The target was a RelE/StbE-family type II toxin-antitoxin mRNA interferase toxin from Ignavibacteria.

Target sequence: MNKLVLSPHFKKAYKKIVRKIPLLQEQIDSSIKLLEKDIYDVKLKTHKLSGELLGCYACSCGYDCRIIFTIEEEDNVQIILLITIGTHDEIY

Starting nanobody, numbered sequentially along the chain: EVQLQASGGGLVQAGGSLRLSCAASRSLSDFFQAGWYRQAPGKQRELVASILPRGTTNYPDSVKGRFAISRDNAENTVYLQMNSLKPEDTAVYYCNTRTYGLKSFWGQGTQVTVSS

All structures and binding effects here were model predictions, and experiments might show something different.

## Variant 1: positions 33 and 54

With Q33L and R54L, the nanobody was expected to be a stronger binder. In CDR1, Gln33 had hydrogen-bonded to the backbone of target Leu54, whereas Leu33 only grazed target Glu52, Leu53 and Cys56. In CDR2, the new leucine gave up arginine's salt bridge to target Glu74 but kept its packing and its backbone hydrogen bond to target Glu72. Binder Arg98 also lost a hydrogen bond. Nonpolar side chains may have helped by being cheaper to strip of water. This became the parent sequence.

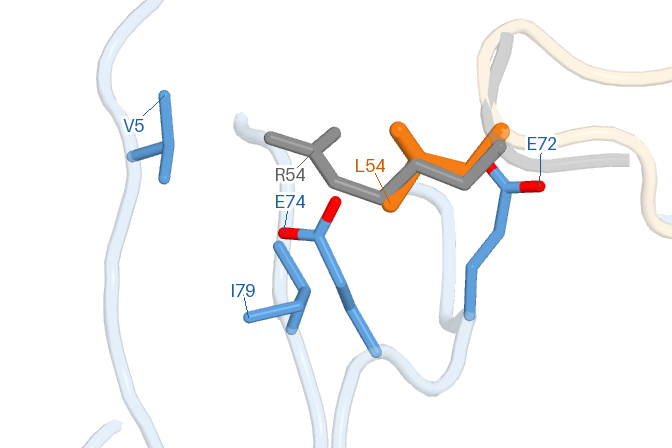
R54L near target Val5, Glu72, Glu74 and Ile79, with the old side chain gray, the new one orange and target residues blue. These views use one predicted model apiece and draw its polar contacts as dashes; the discussion ignores those that don't recur across predictions.

## Variant 2: positions 54 and 103

The mutations L54F and K103R were predicted to be tolerated, with about the same result as the parent sequence, which stayed in place. Binder Phe54 still touched target Glu72 and Ile79 but left Glu74, while binder Pro53 gained contact with target Leu81. Neither lysine nor arginine at CDR3 position 103 engaged the target steadily.

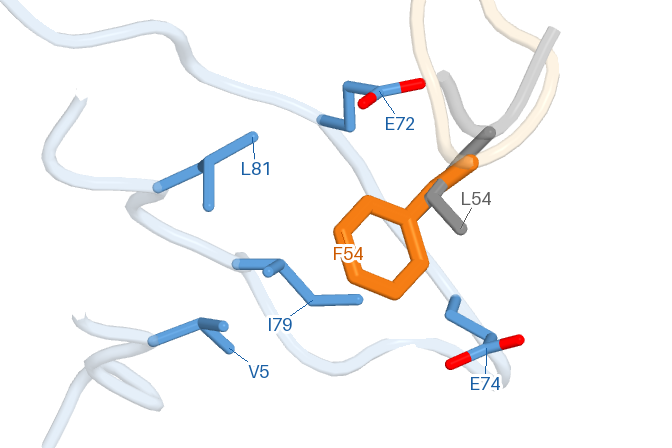
L54F beside target Glu72, Glu74, Ile79 and Leu81.

## Variant 3: positions 102 and 104

Combining L102I with S104Q made the nanobody far less likely to bind, by the model. In CDR3, Leu102 had rested against target Thr84 and Ile91, but isoleucine, which branches closer to the backbone, reached only Thr84. Binder Gln104 and Arg98 both gained hydrogen bonds to target Glu52, apparently too little to offset the lost hydrophobic contact.

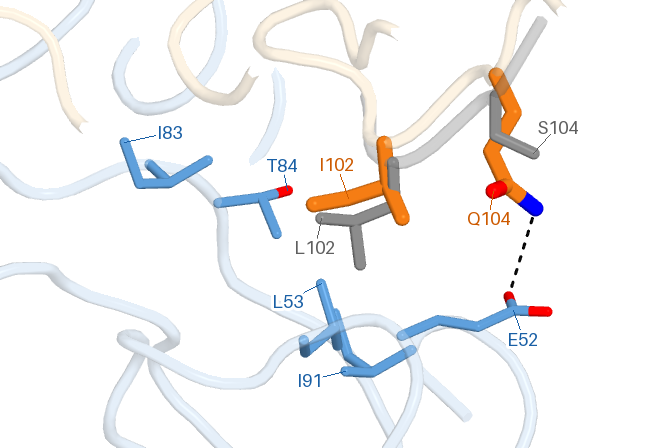
L102I and S104Q with target Glu52, Thr84 and Ile91.

## Variant 4: positions 33 and 103

The variant carrying L33I and K103R underperformed in silico. Binder Ile33 brushed target Leu54 instead of Glu52, Leu53 and Cys56, and Arg103 again made no lasting contact. Side-chain shape at position 33 may have mattered, although such faint contacts explained little.

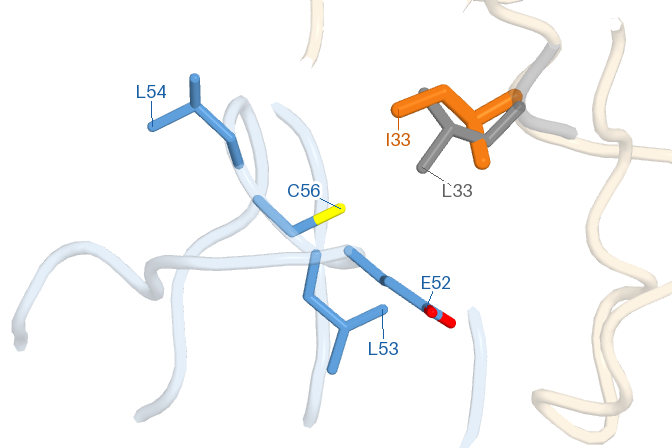
L33I near target Glu52, Leu53, Leu54 and Cys56.

## Variant 5: positions 31, 34, 54 and 104

Together, F31Y, A34T, L54F and S104G were predicted to be advantageous. Binder residues 31, 34 and 104 made no steady target contact afterwards. Phe54 behaved as in variant 2, with binder Pro53 again meeting target Leu81, and binder Leu102 now leaned on target Leu53. Because L54F had earlier been part of a neutral pair, the other mutations may have helped indirectly, perhaps by adjusting the loops. All four entered the parent sequence.

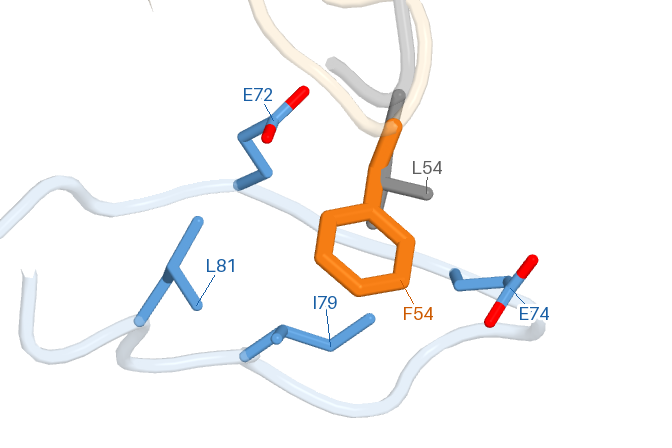
L54F with target Glu72, Glu74, Ile79 and Leu81.

## Variant 6: positions 55 and 102

G55K and L102H gave what was expected to be a much weaker binder. The nanobody's His102 retained target Thr84 and Ile91 but lost Leu53 and Ile68, suggesting that a polar ring suited this largely hydrophobic patch poorly. Binder Lys55 kept glycine's backbone hydrogen bond to target Glu72, though adding a side chain could have strained CDR2.

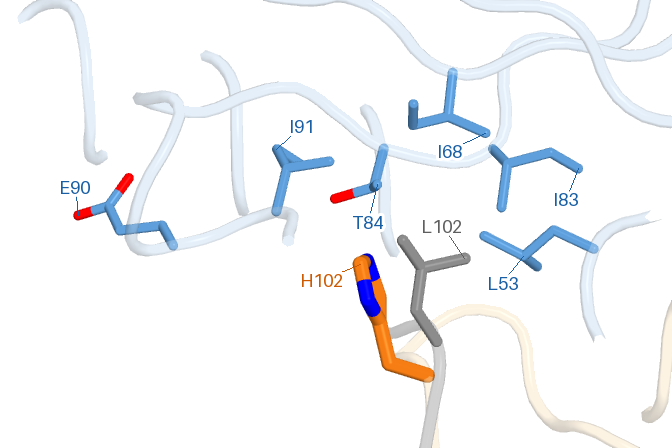
L102H among target Leu53, Ile68, Thr84 and Ile91.

## Variant 7: positions 54 and 101

After F54I and G101Y, the design underperformed badly in silico. Binder Ile54 kept the contacts with target Glu72 and Ile79 and added Glu74, but binder Pro53 lost target Leu81. Tyr101 lay against target His9, which glycine had only skimmed. The contacts did not explain so large a drop, though CDR3 may have needed glycine's flexibility.

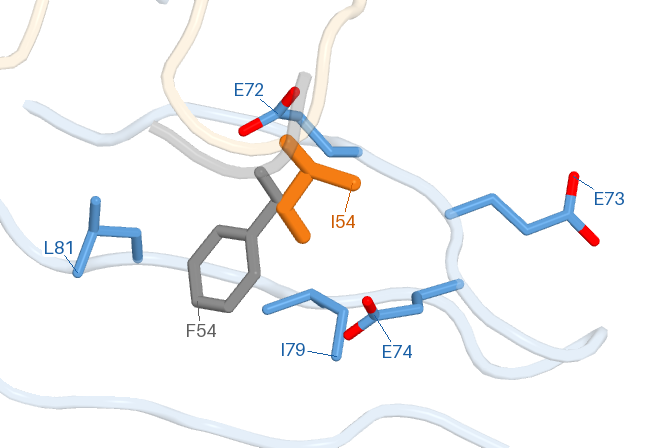
F54I beside target Glu72, Glu74, Ile79 and Leu81.

## Variant 8: positions 33 and 100

The pair L33A and Y100W was predicted to be severely damaging. Binder Ala33 no longer reached the target. In CDR3, Trp100 kept tyrosine's contacts with target Ser7 and His9 but traded Ile83 for Leu81. Binder Arg98 lost target Leu53, and binder Leu102 exchanged target Thr84 for Ile83, so the larger ring may have displaced its own loop.

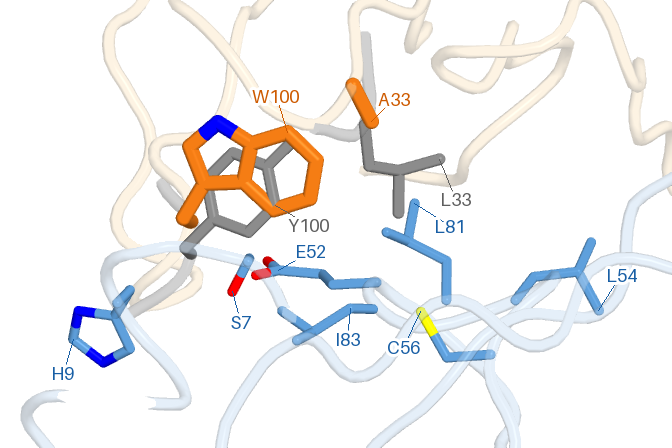
Y100W and L33A with target Ser7, His9, Glu52, Leu81 and Ile83.

## Variant 9: positions 31, 33, 54 and 104

By the model, a variant with Y31F, L33I, F54L and G104S was less likely to bind. Ser104 gained a hydrogen bond to target Glu52, and binder residue 54 kept its partners. Target Leu53 lost touch with binder residues 33 and 102, meeting binder Phe32 instead. Both variants containing Ile33 had now fallen behind, hinting that leucine fitted this loop of the target better.

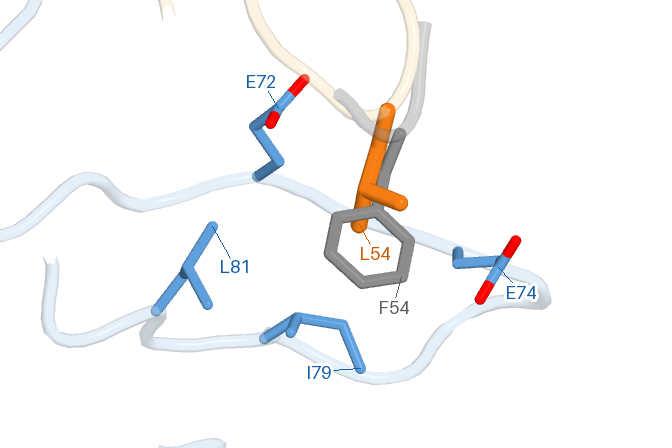
F54L near target Glu72, Glu74, Ile79 and Leu81.

## Variant 10: positions 32 and 54

With F32L and F54L, the nanobody was expected to be a far weaker binder. Its CDR1 residue Phe32 had spanned Cys56, Thr70 and Ile83 on the target's strands, whereas leucine reached only Ile83. Binder Leu54 added target Glu74, but binder Pro53 and Leu102 lost target Leu81 and Thr84, respectively. F54L had accompanied a milder decline in variant 9, making the loss of the broad Phe32 ring the likelier cause.

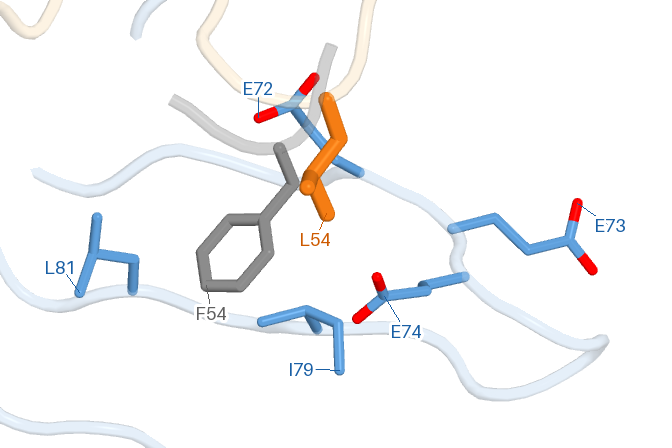
F54L alongside target Glu72, Glu74, Ile79 and Leu81.

## Variant 11: positions 98 and 99

The CDR3 mutations R98H and T99D produced a design that outperformed the parent sequence in silico. His98 gave up arginine's salt bridge to target Glu52 but still hydrogen-bonded to that residue and lay against it and Leu53. Asp99 made no steady contact. Meanwhile, binder Leu33 settled onto target Leu53, and binder Tyr100 gained a backbone hydrogen bond to target His9. The pair may have seated the loops more closely, and both mutations were carried forward.

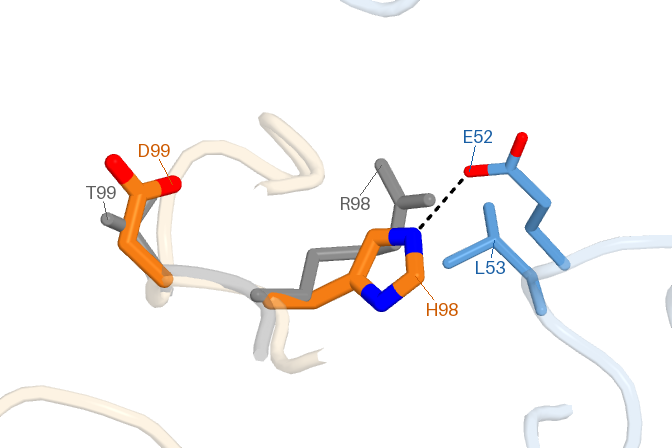
R98H and T99D with target Glu52 and Leu53.

## Variant 12: positions 32, 52, 100 and 101

F32L, L52V, Y100W and G101S together were predicted to be highly damaging. Binder Leu32 again failed to reach target Cys56 and Thr70, and binder His98 lost target Leu53. There were gains too: binder Val52 added target Gly55, Trp100 added target Leu81, and Ser101 hydrogen-bonded to target His9. The new contacts did not rescue the design, possibly because none replaced the Phe32 ring.

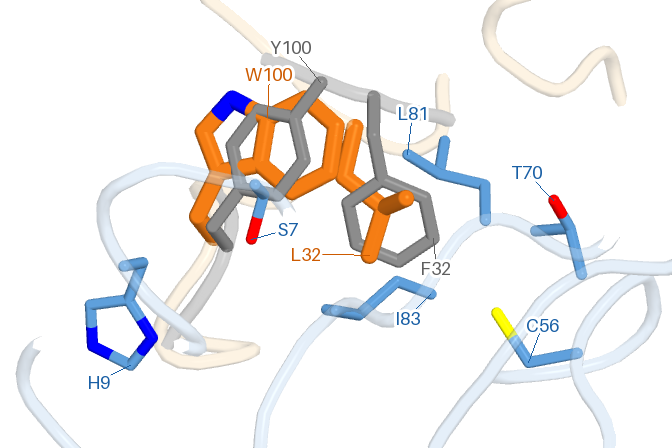
Y100W and F32L with target His9, Cys56, Thr70, Leu81 and Ile83.

## Variant 13: positions 33, 54, 98 and 103

Introducing L33Q, F54L, H98R and K103R left the nanobody less likely to bind, by the model. Gln33 regained its hydrogen bond to the backbone of target Leu54, and Arg98 its salt bridge to target Glu52. However, binder residue 33 left target Leu53, binder residue 54 exchanged target Val5 for Glu74, and binder Pro53 and Trp106 lost their packing. Arg103 had no steady partner. The restored polar bonds seemed to be worth less than the close fit they replaced.

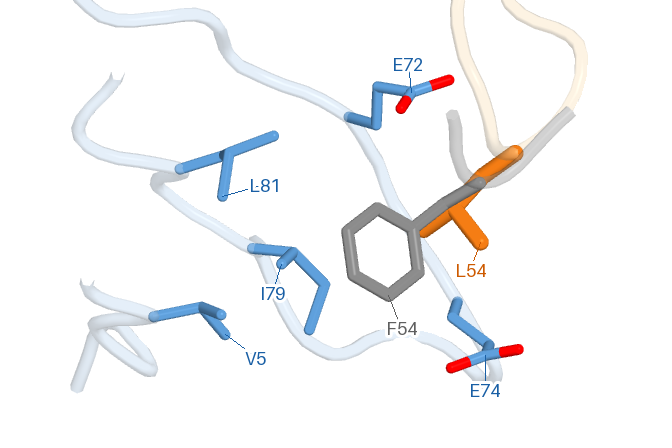
F54L near target Val5, Glu72, Glu74, Ile79 and Leu81.

## Variant 14: positions 52 and 53

The CDR2 pair L52Y and P53N underperformed by a wide margin in silico. Binder Tyr52 kept leucine's contacts with target Thr70 and Glu72, added target Gly55, and hydrogen-bonded to the backbone of target Leu54. Asn53 stayed against target Leu81 and gained a backbone hydrogen bond to Glu72. These contacts did not account for the result; tyrosine's bulk or the loss of proline's rigidity may have been costly.

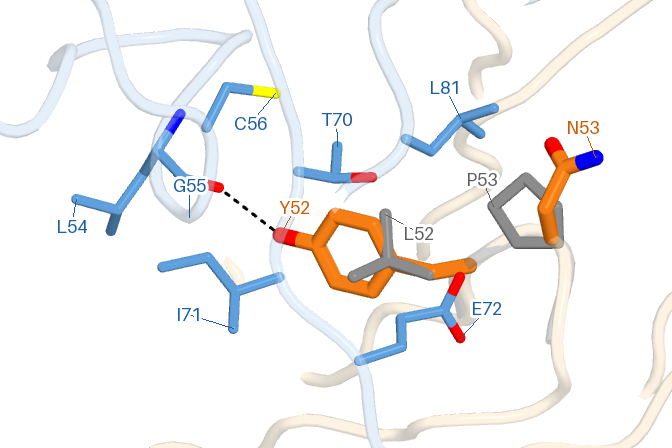
L52Y and P53N with target Leu54, Gly55, Thr70, Glu72 and Leu81.

## Variant 15: positions 55 and 102

A much weaker binder was expected from G55L and L102N. The small, polar Asn102 touched only target Leu53, abandoning Ile68, Thr84 and Ile91. Binder Leu55 preserved the backbone hydrogen bond to target Glu72. As in variant 6, thinner hydrophobic packing at position 102 was a plausible cause, but it could not be separated from the loss of glycine.

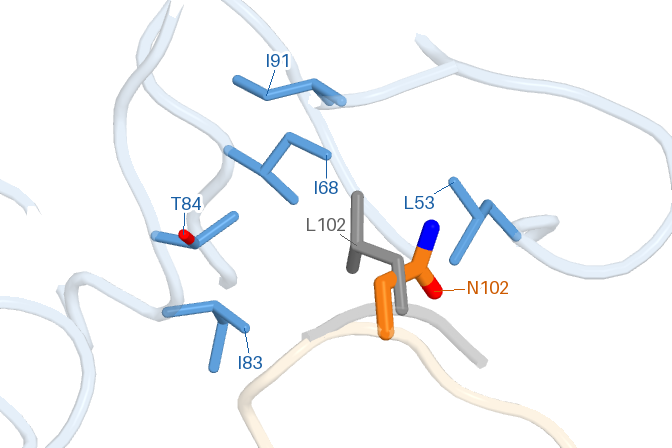
L102N among target Leu53, Ile68, Thr84 and Ile91.

## Variant 16: positions 33 and 52

L33G with L52A was predicted to be very damaging. Binder Gly33 lost target Leu53, and binder Ala52 kept target Glu72 but not Thr70. Binder Phe32 also came away from Thr70. Shortening both leucines probably left gaps in the interface.

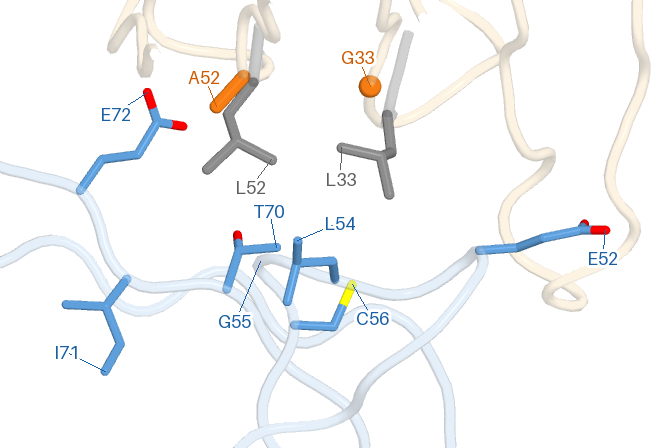
L52A and L33G with target Glu52, Leu54, Thr70 and Glu72.

## Variant 17: positions 52 and 55

With L52D and G55A, binding became far less likely, by the model. The nanobody could not be placed reliably on the target, so its new contacts were unknown. Aspartate put a negative charge where leucine had rested against target Thr70 and the acidic Glu72, making repulsion one possible explanation.

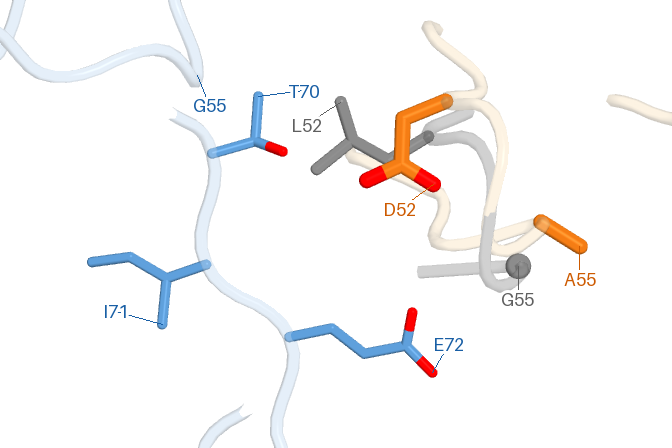
L52D and G55A with target Gly55, Thr70, Ile71 and Glu72.

## Variant 18: positions 54, 57, 98 and 100

The variant combining F54L, T57K, H98R and Y100F was expected to be a weaker binder. Phe100 kept all of tyrosine's contacts and added target Leu81, while Lys57 made no steady contact. As in variant 13, Arg98 formed a salt bridge to target Glu52, binder residue 54 lost target Val5, and binder residues 33, 53 and 106 lost packing. That repetition pointed more toward the shared F54L and H98R than toward the missing tyrosine hydroxyl.

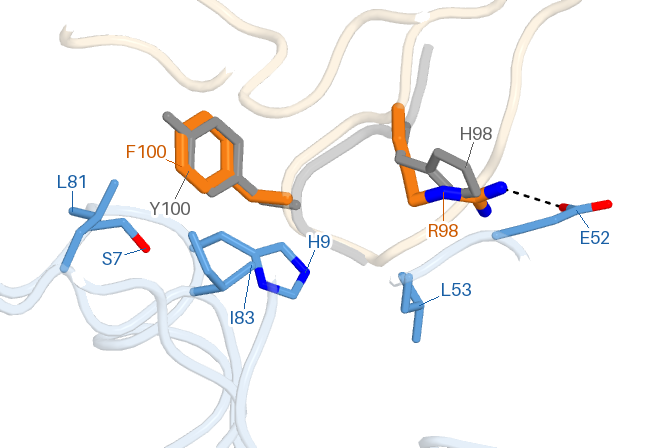
Y100F and H98R with target Ser7, His9, Glu52, Leu53, Leu81 and Ile83.

## Variant 19: positions 52 and 53

L52P and P53I caused the design to underperform sharply in silico. Binder Pro52 kept target Glu72 but lost Thr70, while Ile53 maintained contact with target Leu81. Farther away, binder Leu33 lost target Leu53, and the hydrogen bond from binder His98 shifted to the backbone of target Glu52. Moving the proline probably reshaped CDR2 and disturbed the wider fit.

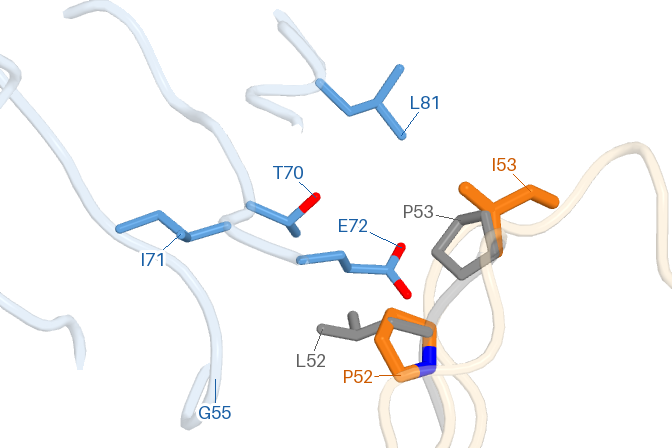
L52P and P53I with target Thr70, Glu72 and Leu81.

## The final design

Variant 11 was the best overall, carrying F31Y, Q33L, A34T, R54F, R98H, T99D and S104G. Its interface was modelled with confidence, and it was expected to be a far stronger binder than the starting nanobody.

Final sequence: EVQLQASGGGLVQAGGSLRLSCAASRSLSDYFLTGWYRQAPGKQRELVASILPFGTTNYPDSVKGRFAISRDNAENTVYLQMNSLKPEDTAVYYCNTHDYGLKGFWGQGTQVTVSS

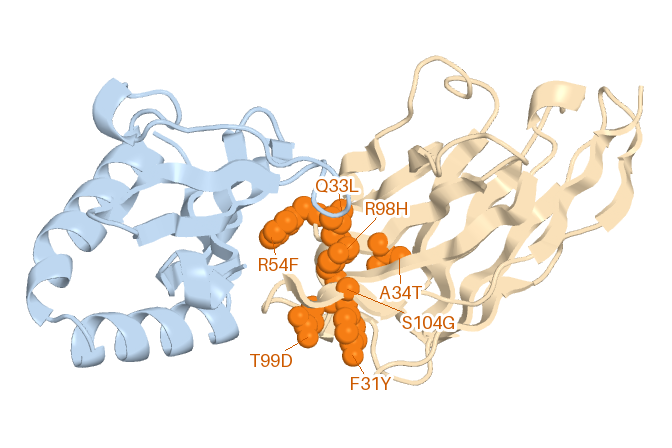
The final complex, with the target pale blue, the binder pale orange and side chains that differ from the start as orange spheres.

Although no mutation was tested alone, the predictions favored closely fitting, mostly nonpolar side chains. Binder position 32 appeared to need an aromatic ring across target Cys56, Thr70 and Ile83. Leucine was preferred at position 33 against target Leu53, at 52 against target Thr70 and Glu72, and at 102 among target Leu53, Ile68, Thr84 and Ile91.

In CDR2, the favored arrangement placed Pro53 against target Leu81 and Phe54 against target Val5 and Ile79, with binder Phe54, Gly55 and Thr56 hydrogen-bonding through their backbones to target Glu72. In CDR3, it paired His98 with target Glu52, alongside Asp99, and set Tyr100 against target Ser7, His9 and Ile83.

The predictions argued against shrinking the contact leucines or making them polar, putting tryptophan at binder position 100, and replacing binder Gly55 or Gly101. They did not favor giving up snug packing for an extra hydrogen bond or salt bridge, even beside the target's glutamates.